Shaping a minibinder against adenosylmethionine decarboxylase

Adenosylmethionine decarboxylase is an enzyme of polyamine biosynthesis. The target chain had this sequence: MDDRGYHTIWDITGASSKLLSNDSKLHRFFLTALQASGFNIISDMIHKFSSGGEGVTGIFLLSESHLSYHTYPEREYISIDVYTCGKNNDLINDRILGFFGADVQVNKRTLLRGSAIADRLGGEHAVAR

The site lay mainly on two helical stretches of the target, one running through K25, R28, F29, T32 and A36 and the other through R95, G98 and F99. The starting binder was a helical protein of 85 residues: GPDFERVVEYFKDDPEKAQDIAQEILKEVGGKNEELANAAFGVFAFLFGPNEGSRAKAQKALRRAKAAHPEYADAIEKLIELVSQ

Modelled complex:
């Protein structure tokens, strides 16, 4: 019944191009970090693009929502979304931060989600009145 | 039980094997034992991407696990030494 969630958005620059093109290493890290954080992984998909900078896109479907990432090795950049419903995501966020460590620039922010949050913020109707 | 002695055994000579064993410990303990899971993940993450941050997190997790789990203290102390080098 509680529909509140924590949506943490990561933008990391200065990460290794070799790491960011390495789909098996990226998958192993996120899989292991999610398991260590107590998440139940329902399914996952990973795709490495053969063009451009050989970027990787991955997503994990969790009982608690999802984790996804997109890498741009040519720009030394990765974006990460961690969305958890009703579950503390501090552990997974701490593990992500520790992995990408001292040599990168990190921008991280967490948005609160849920129907009560949406009602308080107000909004626009999908169709003009 | 979780085999931290085998992580010690392979830490220097076969770090990829040590990582595999740390992952097996995580599968074995799951959410049942937070301190042991944090220790295994900390060692995995340090071996996987060594830097000042992953070293510090591994050290902290290992010290907490040693305090909470004297049955693994000898192996965990060796891991603290190895991570700290």
């Amino acid at each position: 019944m509680d529909d509140r969630g924590y949506h943490t958005i990561w933008d990391i620059t200065g990460a290794s191009s070799k790491l960011l093109s390495n789909d098996s290493k990226l998958h192993r890290f996120f899989l292991t970090a999610l398991q260590a954080s107590g998440f139940n992984i329902i399914s996952d998909m990973i795709h490495k693009f053969s063009s451009g900078g050989e970027g990787v896109t991955g997503i994990f479907l969790l009982s608690e929502s999802h984790l996804s990432y997109h890498t741009y090795p040519e720009r030394e950049y990765i974006s990460i979304d961690v969305y958890t419903c009703g579950k503390n995501n501090d552990l997974i966020n701490d593990r992500i931060l520790g992995f990408f460590g001292a040599d990168v620039q990190v921008n991280k922010r967490t948005l609160l989600r849920g129907s009560a949050i949406a009602d308080r913020l107000g909004g626009e109707h999908a169709v003009a009145r | 039980g979780p085999d931290f002695e085998r992580v010690v055994e392979y830490f220097k000579d076969d770090p990829e094997k040590a990582q595999d064993i740390a992952q097996e410990i995580l599968k074995e303990v799951g959410g049942k034992n937070e301190e042991l899971a944090n220790a295994a993940f900390g060692v995995f993450a340090f071996l996987f991407g060594p830097n000042e941050g992953s070293r510090a997190k591994a050290q902290k997790a290992l010290r907490r696990a040693k305090a909470a789990h004297p049955e693994y203290a000898d192996a965990i102390e060796k891991l603290i030494e190895l991570v700290s080098q």

The binder faced the site with its second, third and fourth helices. Every structure and binding outcome described here was computed, and none was measured by experiment. Each candidate was made from, and compared with, the best design up to that point, called the parent sequence.

The first candidate carried F44S, in the binder's third helix, where the phenylalanine had rested against target R28 and T32. Predicted binding dropped. The candidate could not be placed on the target with confidence, so the serine's contacts were unknown. A small polar side chain probably could not cover the surface that the ring had covered, and F44 was retained.

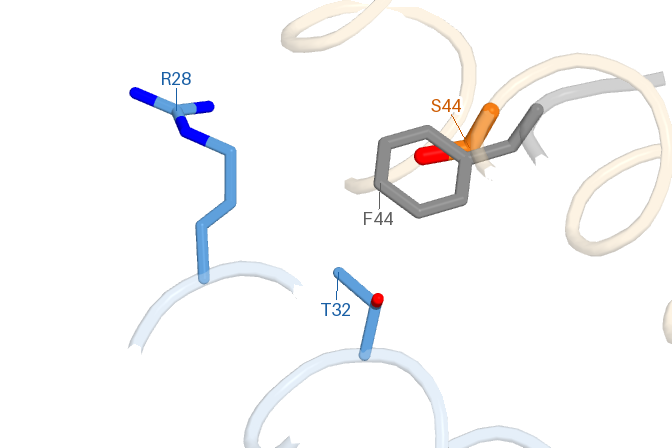
F44S beside target R28 and T32, with the old side chain in gray, the new one in orange and target residues in blue. Dashes in these pictures mark polar contacts in a single prediction; the text goes by what most predictions agree on, which may be fewer bonds.

D20W+F44Q replaced the same ring together with an aspartate in the second helix that had formed a salt bridge with target R28. The pair weakened modelled affinity and was set aside. No reliable bound arrangement emerged. Losing the charge pair, losing the ring or adding a bulky tryptophan could each have contributed.

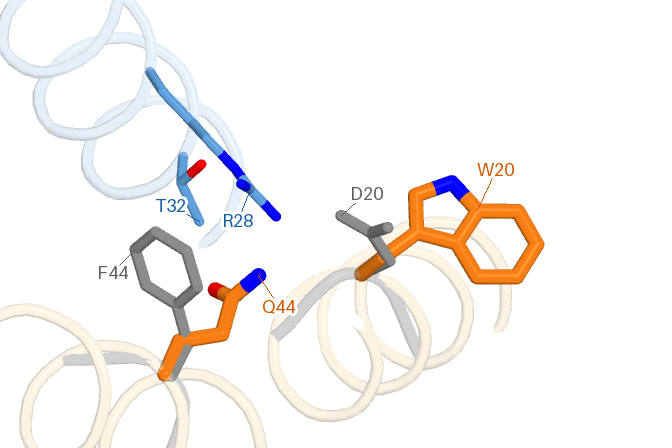
D20W+F44Q laid onto the parent's pose, with target R28 and T32.

L26A shortened a leucine in the second helix that had touched target A36. With it in place, the binder was predicted to bind far better. The alanine still reached A36, and neighboring binder K27 now lay against target Q35. The leucine had probably been too bulky for this spot, whereas a methyl group let the helix settle against the target. This candidate became the parent sequence.

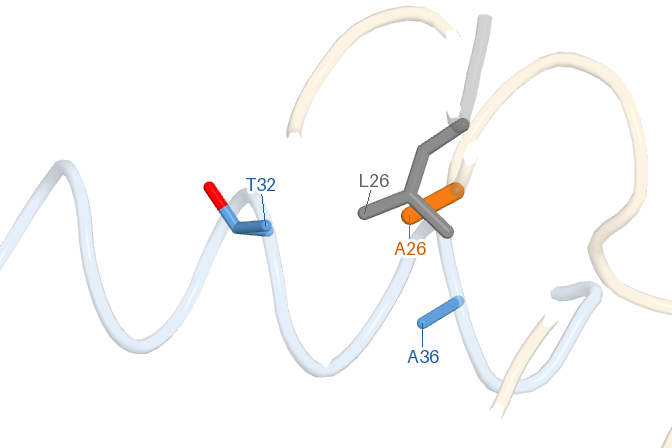
L26A with target T32 and A36.

F48L altered a third-helix residue that had packed against target K25, R28, F29 and F99 and made a backbone hydrogen bond with K25. Computed binding fell sharply. Leucine kept all but the R28 contact. Elsewhere, binder Q19 gained a hydrogen bond to target R28 and binder N51 one to the backbone of target F99, while binder A26 left target A36. A nonpolar side chain alone seemed insufficient, perhaps because a broad ring fitted better among the target's aromatic and long charged side chains. F48 stayed.

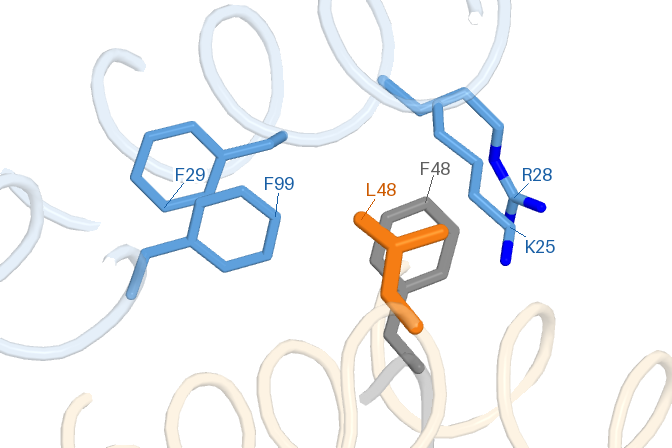
F48L among target K25, R28, F29 and F99.

A45L+K57Y changed a third-helix alanine with no lasting target contact and a fourth-helix lysine that had leaned on target G98. Together they improved predicted affinity. L45 reached target F29, G98 and F99, Y57 lay along target D94 and R95, and binder Q19 gained a hydrogen bond to target R28. The leucine plausibly filled a nonpolar gap while the tyrosine covered adjacent surface, although their contributions could not be separated. Both were carried forward.

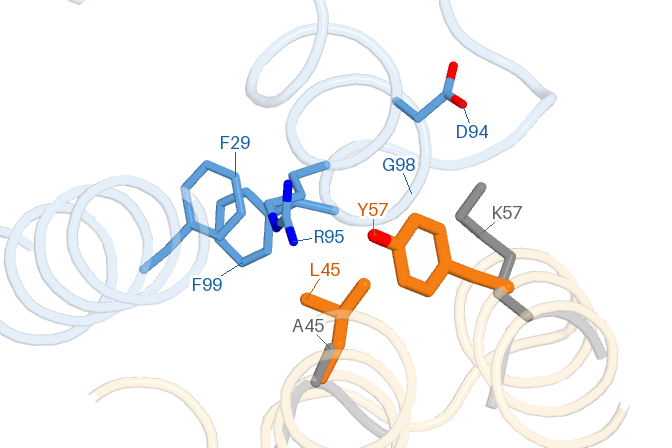
A45L+K57Y with target F29, D94, R95, G98 and F99.

F46Y+Y57L added a hydroxyl to a third-helix ring that had no steady target contact, and replaced the tyrosine lying on target D94 and R95. This candidate was expected to bind much worse, and it was discarded. Neither new residue held a contact with the target. Lost packing at position 57 might have mattered, or the hydroxyl at position 46 might have disturbed the binder's own fold.

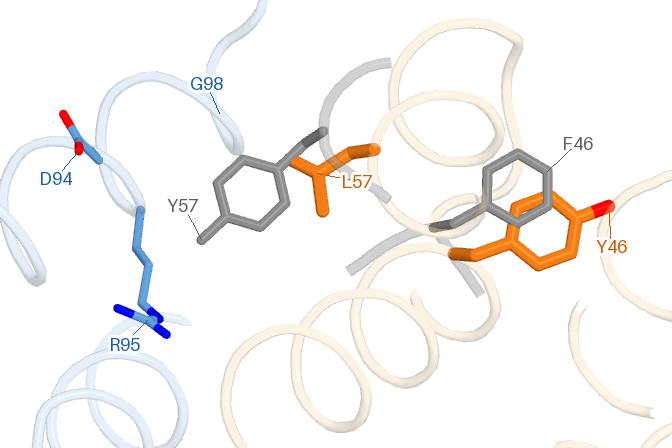
F46Y+Y57L with target D94, R95 and G98.

G49E gave a side chain to a binder loop position that had only grazed target K25. Predicted binding rose. The glutamate formed a salt bridge with K25 and packed against target F99. Binder N51 gained a hydrogen bond to the backbone of target G98 and binder K60 paired with target D94, although binder E34 lost touch with target L91. An acid beside the target's lysine probably helped anchor the loop, and G49E joined the parent sequence.

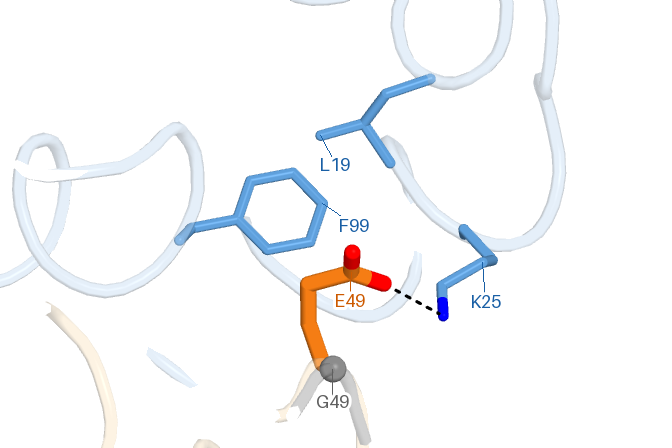
G49E with target L19, K25 and F99.

K60R exchanged one positive side chain for another in the fourth helix, at the salt bridge with target D94. Modelled affinity was left about as it was. The arginine only brushed D94, which suggested that this charge pair contributed little, as is common for salt bridges exposed to water. The parent sequence kept its lysine.

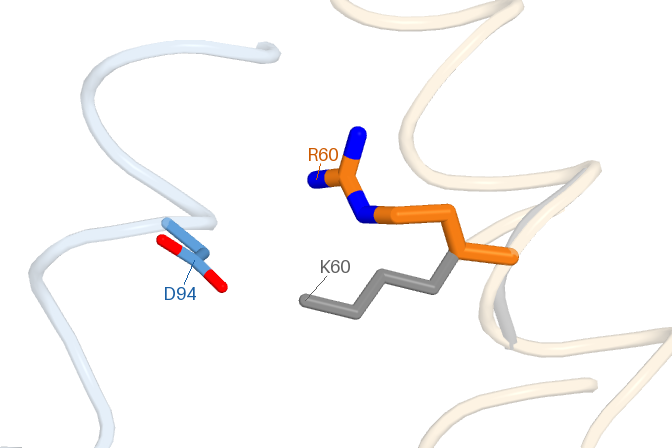
K60R beside target D94.

Q23Y replaced a second-helix glutamine that had hydrogen bonded to target R28, T32 and Q35 while resting on T32. With tyrosine there, the binder was predicted to bind far worse. The ring packed against T32 and Q35 but hydrogen bonded only to Q35. Binder Q19, A26 and K27 lost their respective contacts with target R28, A36 and Q35, though binder E49 added packing on target K25. Glutamine's slim amide, able both to donate and to accept hydrogen bonds, apparently suited this polar patch better than a bulky ring, and it was retained.

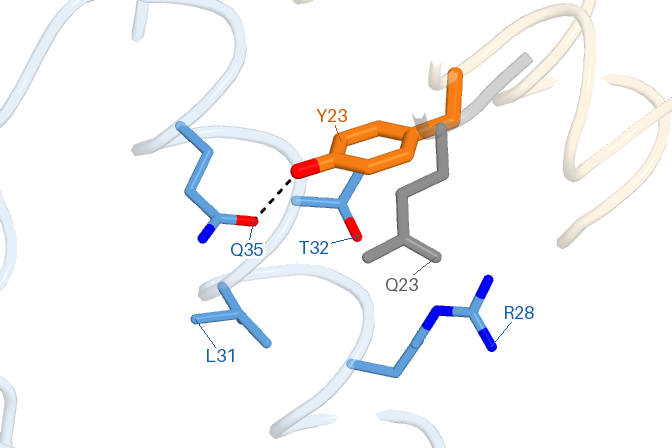
Q23Y with target R28, L31, T32 and Q35.

G30A+S54D altered two separate parts of the binder. The loop glycine had lightly touched target Q35, A36, S37 and G38, and the fourth-helix serine had sat against target G98, their backbones joined by a hydrogen bond. Computed binding dropped steeply, and no dependable complex was obtained. The methyl group might have crowded or strained the loop, or the aspartate might have placed a charge too near the target's backbone. Neither mutation was kept.

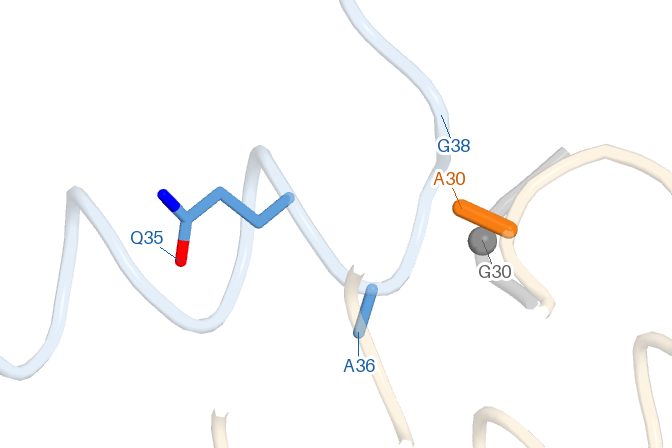
G30A laid onto the parent's pose, with target Q35, A36 and G38.

F44D put an acid in place of the ring that lay on target R28 and T32. It greatly weakened predicted affinity and was not adopted. The aspartate did form a salt bridge with R28, and binder E34 gained contacts with target L91 and R95. However, binder Q19 lost its hydrogen bond to R28, and binder L45 came away from target F29 and G98. New charge pairs seemed a poor exchange for nonpolar packing here.

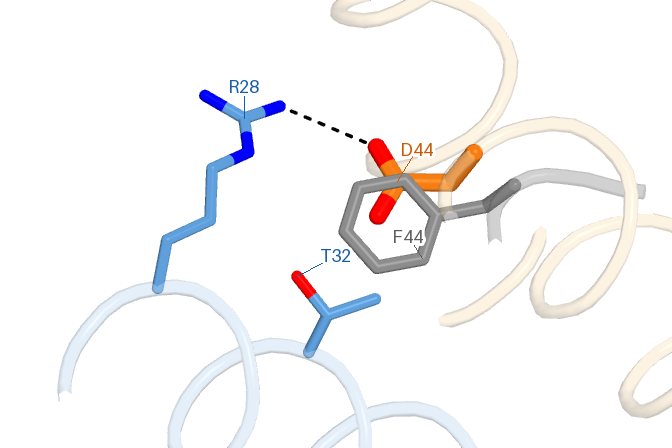
F44D with target R28 and T32.

Q23R+F41S replaced both the glutamine bonded to target R28, T32 and Q35 and a third-helix phenylalanine seated among target F29, T32, A33, A36 and R95. The resulting binder was expected to bind much worse, and its position on the target was uncertain. Removing a ring that spanned both target helices was a likely cost, as was bringing an arginine near target R28, but the blame could not be divided. The parent sequence stood.

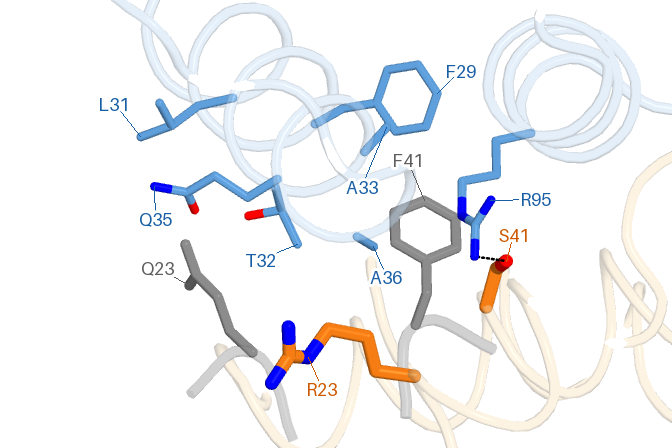
Q23R+F41S with target F29, L31, T32, A33, Q35, A36 and R95.

Y57L was next made alone, removing a tyrosine that packed along target D94 and R95 and hydrogen bonded to R95. Predicted binding stayed roughly level, and Y57 remained. The leucine touched both target residues, although binder S54 lost its backbone hydrogen bond with target G98. Position 57 therefore did not appear to need a ring. This cast suspicion on F46Y in the earlier pair, without settling the matter, because the parent sequence had since acquired G49E.

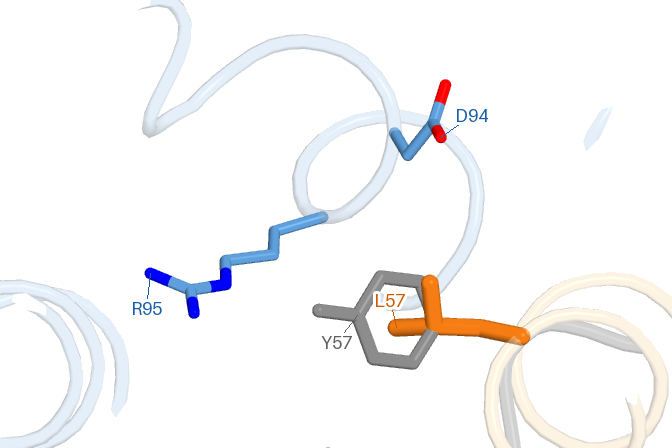
Y57L with target D94 and R95.

S54T added a methyl group to the serine that lay backbone to backbone with target G98. It left computed affinity essentially unchanged and was not carried forward. The threonine scarcely reached G98, binder N51 lost its hydrogen bond to that residue, and binder K60 parted from target D94. In return, binder Y57 gained a hydrogen bond to D94 and packing on G98, and binder E34 met target L91. This edge of the interface seemed able to trade contacts at little cost.

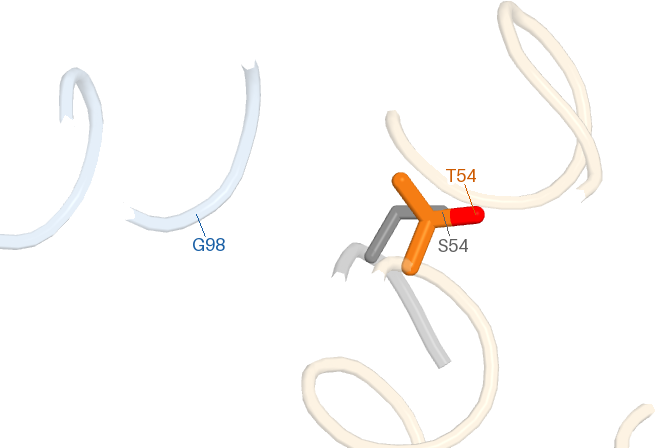
S54T beside target G98.

F44Y added a hydroxyl to the ring resting on target R28 and T32. With this mutation, the binder was predicted to bind worse. The tyrosine packed against T32 and hydrogen bonded to it, but no longer lay on R28. Binder K60 lost its salt bridge with target D94, while binder E34 reached target L91. Accommodating the hydroxyl probably shifted the ring, consistent with the poor showing of the other polar replacements here. Phenylalanine was again retained.

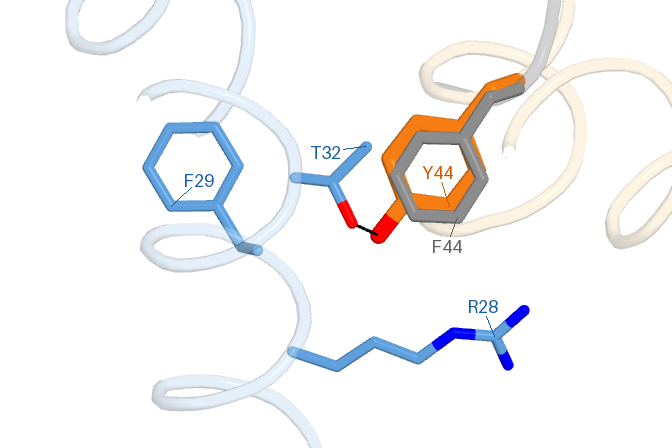
F44Y with target R28, F29 and T32.

G1Q changed the binder's first residue, which had no steady contact with the target. Modelled binding held about level, and the glycine stayed. The glutamine also found no partner, as expected so far from the site. Binder Q19 lost its hydrogen bond to target R28, a change the mutation's location did not explain.

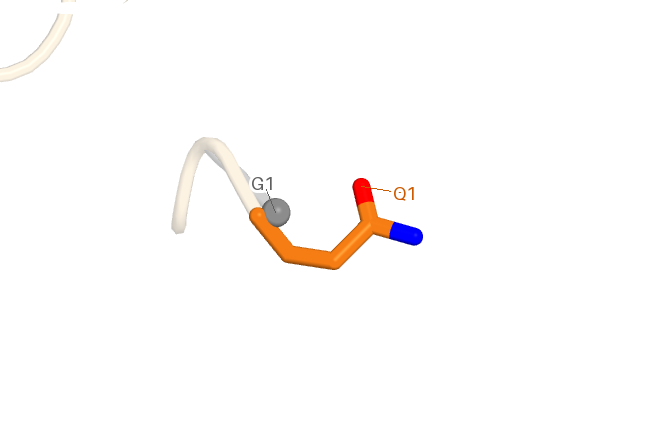
G1Q, with no target residue near enough to be drawn.

F48R introduced a positive charge where the ring had nestled among target K25, R28, F29 and F99. It severely weakened predicted affinity and was rejected. No trustworthy placement was found, so the reason could only be inferred: arginine would have given up the aromatic packing while facing the like charges of K25 and R28.

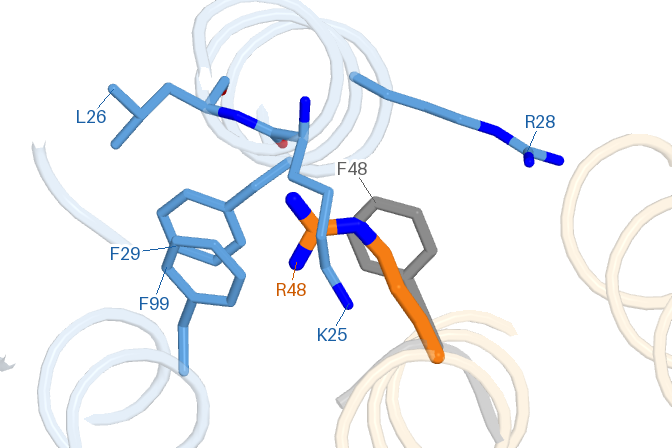
F48R laid onto the parent's pose, with target K25, L26, R28, F29 and F99.

F41L put a smaller nonpolar side chain where phenylalanine had contacted target F29, T32, A33, A36 and R95. The binder was then expected to bind far worse. Leucine kept the other contacts but fell short of F29, and binder L45 and N51 both lost their hold on target G98. The full reach of the ring probably helped seat the neighboring part of the binder as well, and F41 was kept.

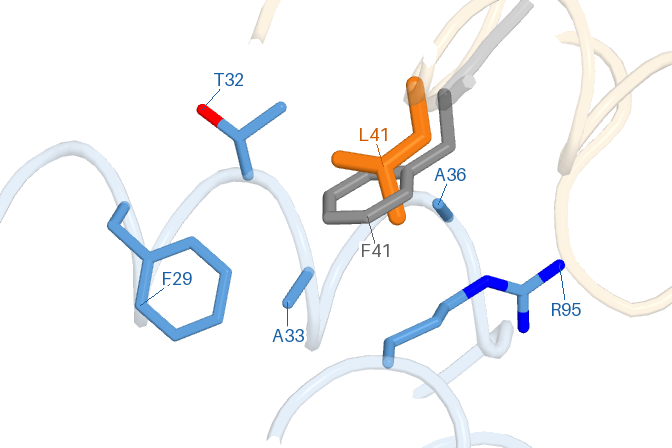
F41L among target F29, T32, A33, A36 and R95.

F48N substituted a short amide for the ring lying against target K25, R28, F29 and F99. Predicted binding dropped, leaving the parent sequence unchanged. Asparagine preserved only the backbone hydrogen bond with K25. Binder E49 left target F99, and binder N51 and S54 lost their hydrogen bonds to target G98, although binder F44 reached target F29 and binder Y57 reached G98. As with leucine and arginine, the missing ring was the likely cause. The contacts did not explain why the penalty was milder for asparagine.

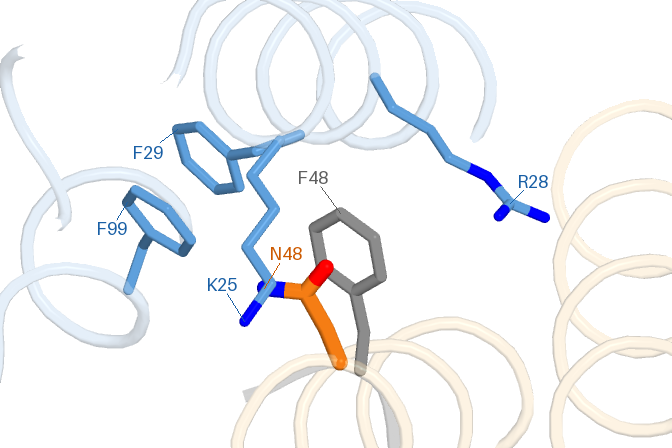
F48N among target K25, R28, F29 and F99.

The best design overall carried L26A+A45L+G49E+K57Y. It had a confidently modelled interface and was predicted to bind far better than the starting binder. Its sequence was: GPDFERVVEYFKDDPEKAQDIAQEIAKEVGGKNEELANAAFGVFLFLFEPNEGSRAYAQKALRRAKAAHPEYADAIEKLIELVSQ

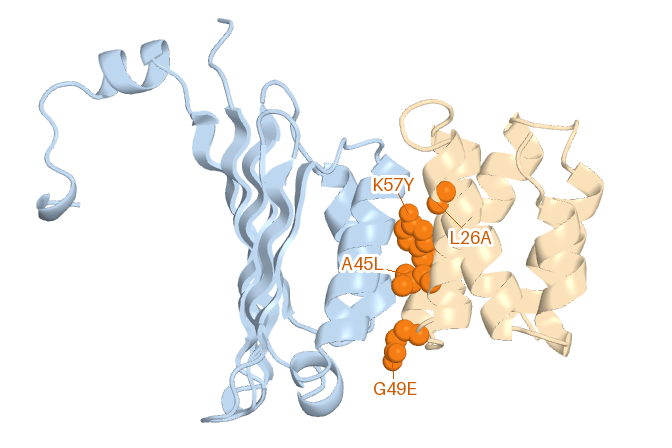
The whole final complex, with the target in pale blue, the binder in pale orange and the side chains that differ from the start as orange spheres.

Against this target, the predictions favored a nonpolar face on the binder's third helix, with phenylalanines at positions 41, 44 and 48 covering the surface around target R28, F29, T32 and F99. Leucine was no substitute at 41 or 48, and even tyrosine fell short at 44. Leucine at 45 extended this face toward target G98, though its benefit was seen only together with K57Y. On the second helix, the predictions preferred a small alanine at 26, opposite target A36, and a glutamine at 23 to hydrogen bond with target R28, T32 and Q35.

Around that center, they favored a glutamate at binder position 49 to pair with target K25. The fourth helix was more forgiving, accepting serine or threonine at 54, tyrosine or leucine at 57, and lysine or arginine at 60. The changes to avoid were extra bulk at 23 or 26 and smaller, polar or charged replacements for the interface phenylalanines, even those that offered a new hydrogen bond or salt bridge.